# A minibinder on the strand edge of an FHA domain

The surface covered by this binder belonged to an FHA domain-containing protein from Agromyces. It consisted of an exposed β-strand edge flanked by small and nonpolar residues. Every structure here was predicted, and every statement about binding was inferred from those structures, with nothing measured.

Target sequence: MPAPPGFTPEPAPAAQPVSAPSARPAPAVAWRLRTSVGGEIIVAGRVVLGRAPTAADAGPGGIAVPLHDPERTVSKVHAIVMADGDALVVTDANSTNGVAVRGADGTSVSVPPGGSVRVPAGTVLELGRFELAVEGPQGVTR

Starting binder, 73 residues: SDLSEEEIEEIIRRFIDFLRRFGFLPADEPLRLVFYKKEGNAYRFRDEDGKTYYFYLNGDRIAAVYIPDEEDN

Backbone model:
Amino acid sequence: MPAPPGFTPEPAPAAQPVSAPSARPAPAVAWRLRTSVGGEIIVAGRVVLGRAPTAADAGPGGIAVPLHDPERTVSKVHAIVMADGDALVVTDANSTNGVAVRGADGTSVSVPPGGSVRVPAGTVLELGRFELAVEGPQGVTR
Amino acid sequence: SDLSEEEIEEIIRRFIDFLRRFGFLPADEPLRLVFYKKEGNAYRFRDEDGKTYYFYLNGDRIAAVYIPDEEDN
Repeated sequence: MPAPPGFTPEPAPAAQPVSAPSARPAPAVAWRLRTSVGGEIIVAGRVVLGRAPTAADAGPGGIAVPLHDPERTVSKVHAIVMADGDALVVTDANSTNGVAVRGADGTSVSVPPGGSVRVPAGTVLELGRFELAVEGPQGVTR
Repeated sequence: SDLSEEEIEEIIRRFIDFLRRFGFLPADEPLRLVFYKKEGNAYRFRDEDGKTYYFYLNGDRIAAVYIPDEEDN
């Protein structure tokens, strides 16, 4: 099963495989995404998003989270998201309607087909017309 | 086959530990969960307020939590 076009191995061998799980940094932070239909997704690993993705579409160590998109603009396999420290890595999985990212200033920029971008908290991901607000790293927020 | 009571308690402990490590649940705040079922790679729970959680594990690694807003029966 070939990797999606434009998908590369995880971008950084950031920290070592950690030893003590209770040590200082929990793996960076978990990233909260809020969907346009009201749900939330907390991302700690690699997650493939789409109307009907499978675990195989996520690649090794990844999982699939289906999105309920009543407007049907989300591809079966649309995007891959992965937490990476102070950024969320967003990859377009060669979706039909594309992935765009919209910053706090309201400017949308398309992700190249099959490409990846790193986005900060405050970004809105546009999977077709389905939106995911990236609320960013969740430390002590409750 | 069905998960044993012990396996369910272990998964609940992992989920609560995850929430506390990332700051979604204060260390001294209790959270009571009822396991409903495993759906693919997701474990479905409900808390005392009726909120639904899907907890995704890949082996011993925690990959994601999904909290639907429009989860109906």

In the starting model, V65 and I67 on the binder's fourth strand formed backbone hydrogen bonds with target I42 and E40. On one side, binder F18, F22 and F24 covered a patch including target A30, I42 and A44. On the other, binder Y56 lay against target I63 and V65. Each mutant was compared with the current lead, initially this design, and a change was kept only if it improved the prediction.

## The third strand

K51M was expected to make no difference. Neither the binder's lysine nor the methionine held a steady target contact, so removing the charge had no obvious interaction to disturb. Small gains elsewhere, including binder D69 against target V37, brought no advantage.

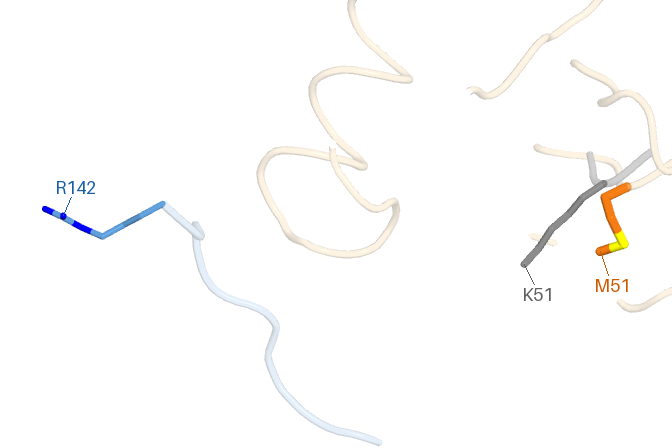
K51M near target R142, with the old side chain in gray, the new one in orange and the target in blue. Only one of the repeated predictions is pictured each time, with dashes for its possible hydrogen bonds; the text counts only contacts that most of the models share.

K51Y was likewise predicted to be neutral. The aromatic ring found no lasting partner on the target either.

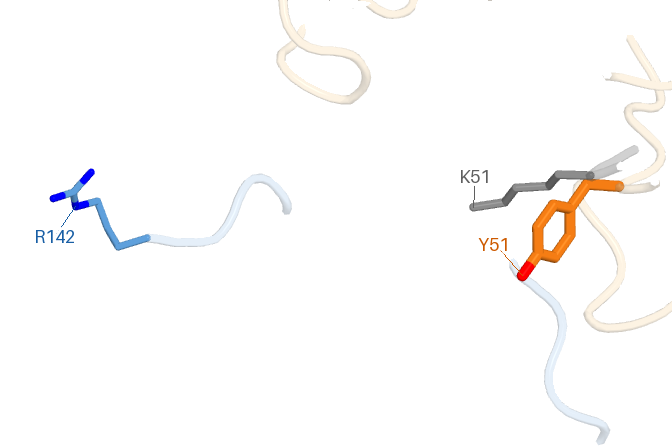
K51Y, shown with target R142.

## The fourth strand and the helix

A64R was expected to hurt. The binder's alanine had only grazed target I42 and V47, and with arginine there was no reliable pose. A long, charged side chain may have been hard to accommodate beside these nonpolar residues.

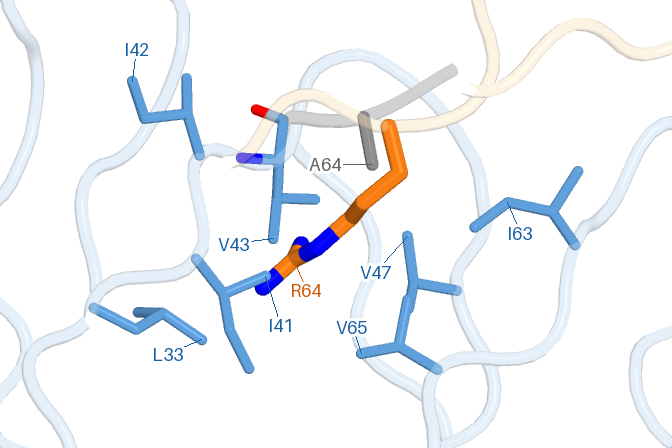
A64R laid onto the earlier design's pose, among target residues including I41, I42, V47 and I63.

For A64E, the expected effect was negligible, although this mutant also lacked a trustworthy pose. Glutamate is larger than alanine and charged too, so neither property alone accounted for the arginine result.

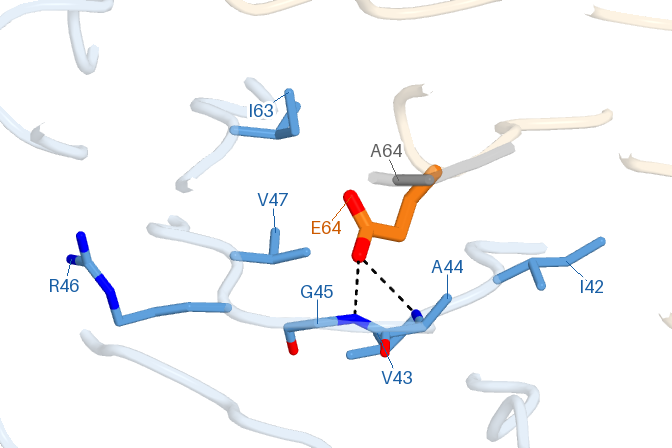
A64E with target I42 through V47 and I63.

F18L, in the binder's first helix, left predicted binding about where it was. Phenylalanine had rested on target I42 and A44, whereas leucine touched A30. Binder F22 gained contacts with target P137, Q138 and V140, perhaps offsetting packing lost elsewhere.

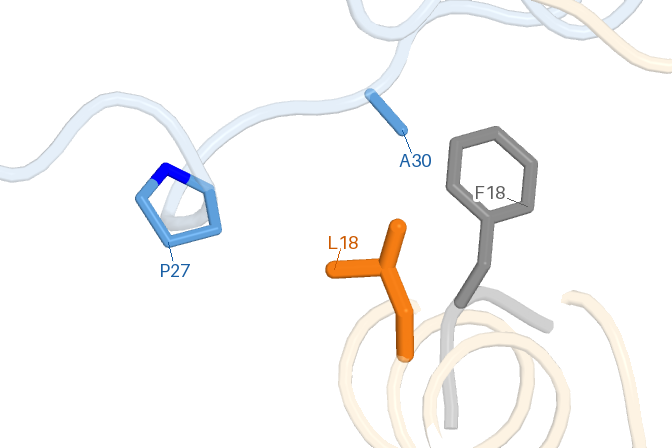
F18L with target P27 and A30, the old binder laid onto the new pose.

## The loops at either end of the fourth strand

A63P was expected to help, and it became the current lead. Like the alanine, the binder's proline made backbone hydrogen bonds with target A44 and G45 and packed against target I63. Binder A64 now also reached target I63, and binder F22 met target V140. Proline restricts backbone rotation, so it may have steadied the loop in a shape that already fitted.

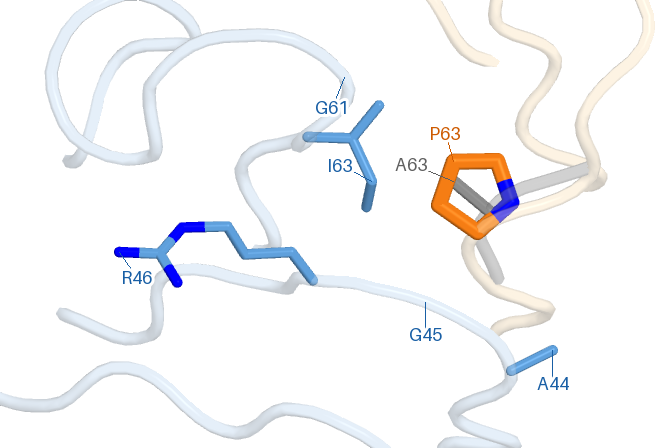
A63P beside target A44, G45, R46, G61 and I63.

D69V was expected neither to help nor to hurt. Valine touched target G38 just as the binder's aspartate had, while binder N58 lost its packing against target G61.

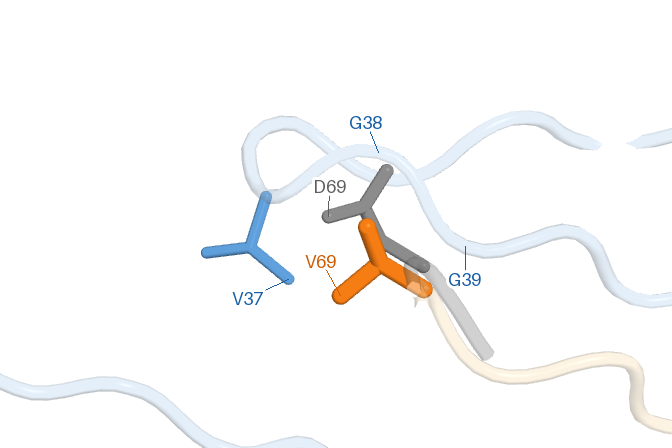
D69V beside target V37, G38 and G39.

D69P was expected to help greatly, and it joined A63P in the current lead. Proline extended the contact from target G38 to V37, and the binder shifted. Binder F22 left target Q138 and V140 for A44, binder Y56 reached target P66, and binder R61 met target G61, to which binder N58 lost its hydrogen bond. Since valine had also removed the charge without benefit, the gain plausibly came from proline's ring shape or constrained backbone.

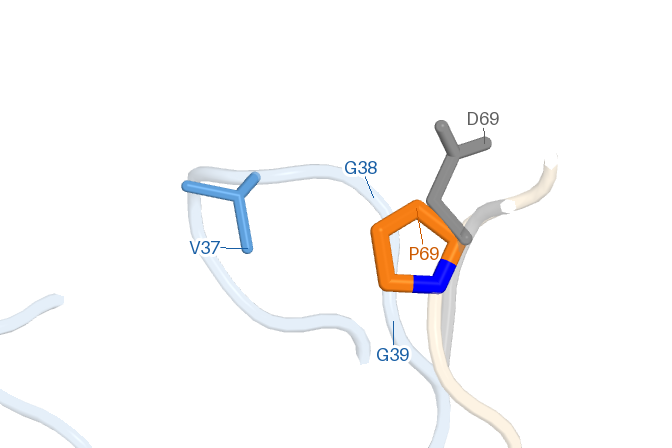
D69P with target V37, G38 and G39, the old binder laid onto the new pose.

## The flank around target I63

Y56W was expected to hurt. The binder's tyrosine had spanned target I63, V65 and P66, but tryptophan kept only the first two. The pose moved, and binder R61 lost contacts with target G61 and G62. The larger ring apparently fitted this nonpolar surface less well.

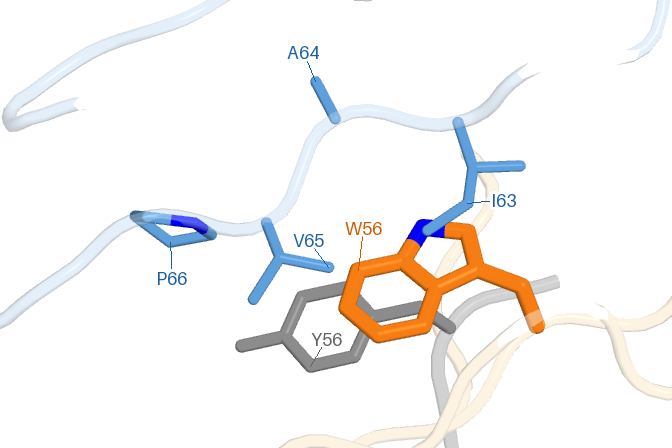
Y56W against target I63, A64, V65 and P66.

With I62P, no real change in binding was expected. The binder's isoleucine and proline both lay against target A44 and G45. A hydrogen bond to the backbone of target G62 passed from binder R61 to N58, which may have balanced out.

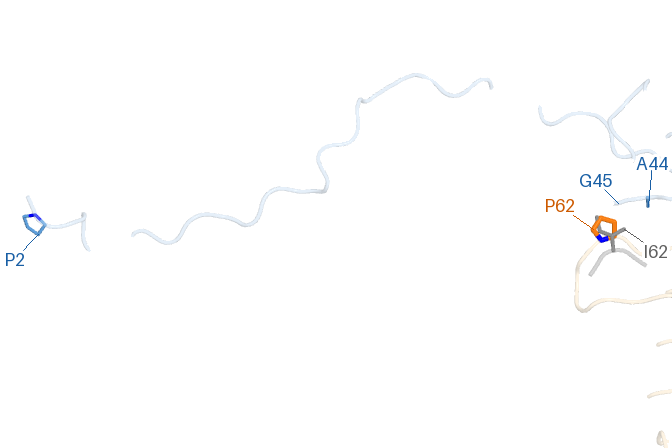
I62P with target P2, A44 and G45.

The change R61I was expected to hurt. The binder's arginine had packed against target G61 and I63 and hydrogen-bonded to the backbone of target G62, while isoleucine made no stable contact. A short, branched hydrocarbon offers neither arginine's reach nor its hydrogen-bond donors, which probably mattered along this loop.

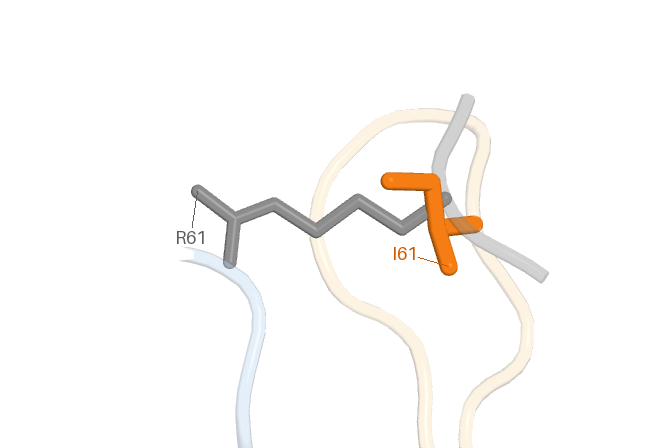
R61I, the old binder laid onto the new pose, with no target residue near enough to draw.

## Side chains on both sides of the paired strands

F22L was expected to weaken binding. The binder's phenylalanine had covered target A28, V29, A30 and A44, whereas leucine retained only A30. The binder shifted, and its Y56 and R61 lost contacts on the other flank. A broad ring seemed better suited to lying across such small side chains.

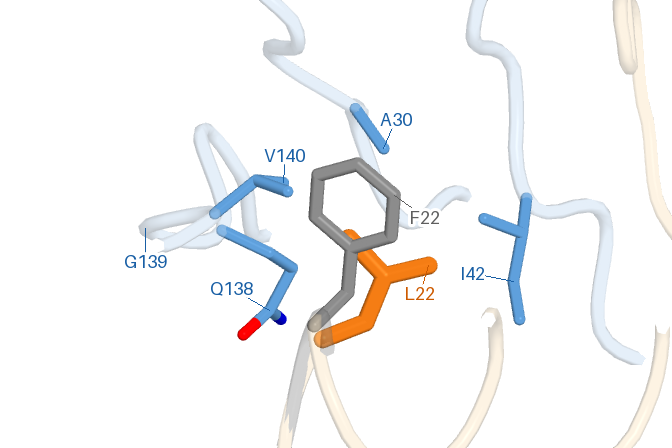
F22L with target A30, I42, Q138, G139 and V140, the old binder laid onto the new pose.

Y66F was also expected to hurt. The binder's tyrosine had run along target G39, E40 and I41, but phenylalanine touched target I41 and V65 in an altered pose. The missing hydroxyl may have helped position the ring, though no hydrogen bond from it was identified.

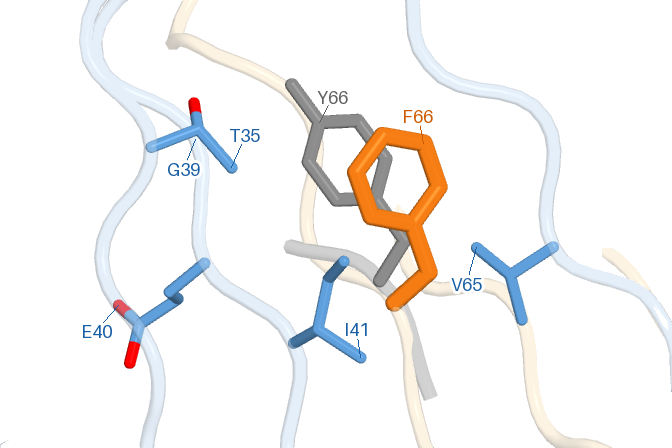
Y66F among target T35, G39, E40, I41 and V65.

## The entry to the fourth strand

P63E was expected to hurt badly. In the current lead, the binder's proline only brushed target A44 and I63. Glutamate formed a salt bridge with target R24, made backbone hydrogen bonds with target A44 and G45, and packed against target I63. However, the pose shifted, bringing binder R61 near the like-charged target R24 and separating binder Y56 from target P66. Those costs, with the loss of proline's rigidity, may have outweighed the new bonds.

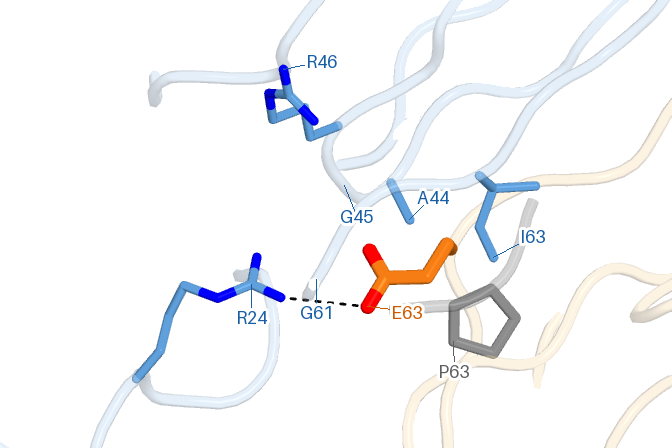
P63E with target R24, A44, G45, R46, G61 and I63.

A64I, too, was expected to do severe harm. The binder's alanine had rested against target I63, and isoleucine left no dependable pose. Crowding by a branched side chain was possible, but the earlier neutral glutamate result argued against a simple size limit.

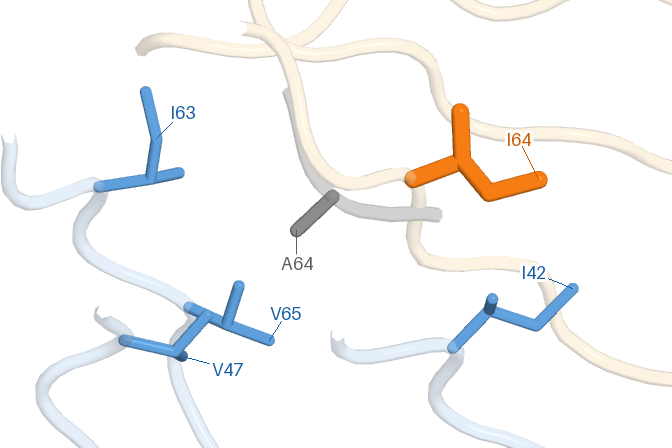
A64I laid onto the earlier design's pose, with target I42, V47, I63 and V65.

## The loop after the helix

P26Q was expected to leave binding essentially unchanged. Neither residue at this binder position kept a consistent contact with the target.

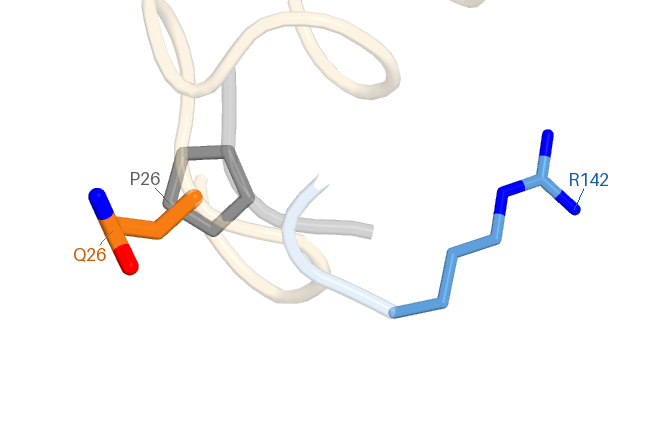
P26Q, shown with target R142.

Nor was L25Y expected to matter. The binder's leucine had no steady target partner, and the larger tyrosine acquired none.

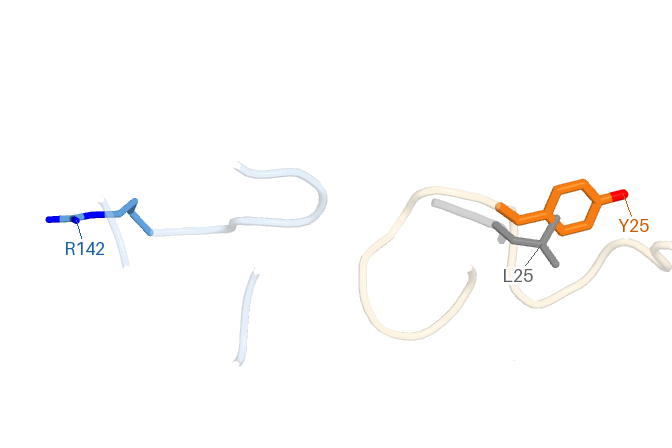
L25Y, shown with target R142.

## What the target wanted

The best design was A63P/D69P. It had a confidently modelled interface and was expected to bind far better than the start.

Final binder: SDLSEEEIEEIIRRFIDFLRRFGFLPADEPLRLVFYKKEGNAYRFRDEDGKTYYFYLNGDRIPAVYIPPEEDN

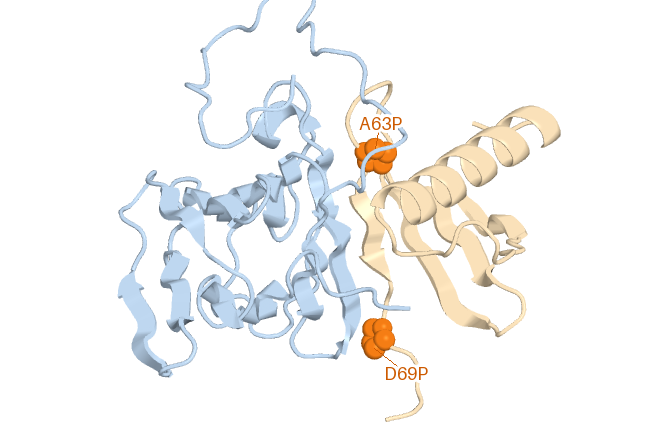
The final complex, with the target in pale blue, the binder in pale orange and the changed side chains as orange spheres.

The predictions favored a binder strand paired through V65 and I67 with target I42 and E40, bracketed by prolines at binder positions 63 and 69. Around it, they favored F22 over the target's A28–A30 and A44 patch, Y56 across target I63, V65 and P66, and Y66 along target G39–I41. The binder's long, hydrogen-bonding R61 suited the target's G61–I63 loop. Binder F18 and I62 also contributed nonpolar contacts but tolerated leucine and proline, respectively, while changes at positions 25, 26 and 51 made no difference.

The binder changes to avoid were a smaller side chain at 22, tryptophan at 56, isoleucine at 61, glutamate at 63 and loss of the hydroxyl at 66. Alanine was the safest choice at 64, where no replacement gave a reliable pose. Several weaker mutants regained backbone hydrogen bonds to target A44 and G45, so the predictions appeared to favor the fit of the whole interface over any one added bond.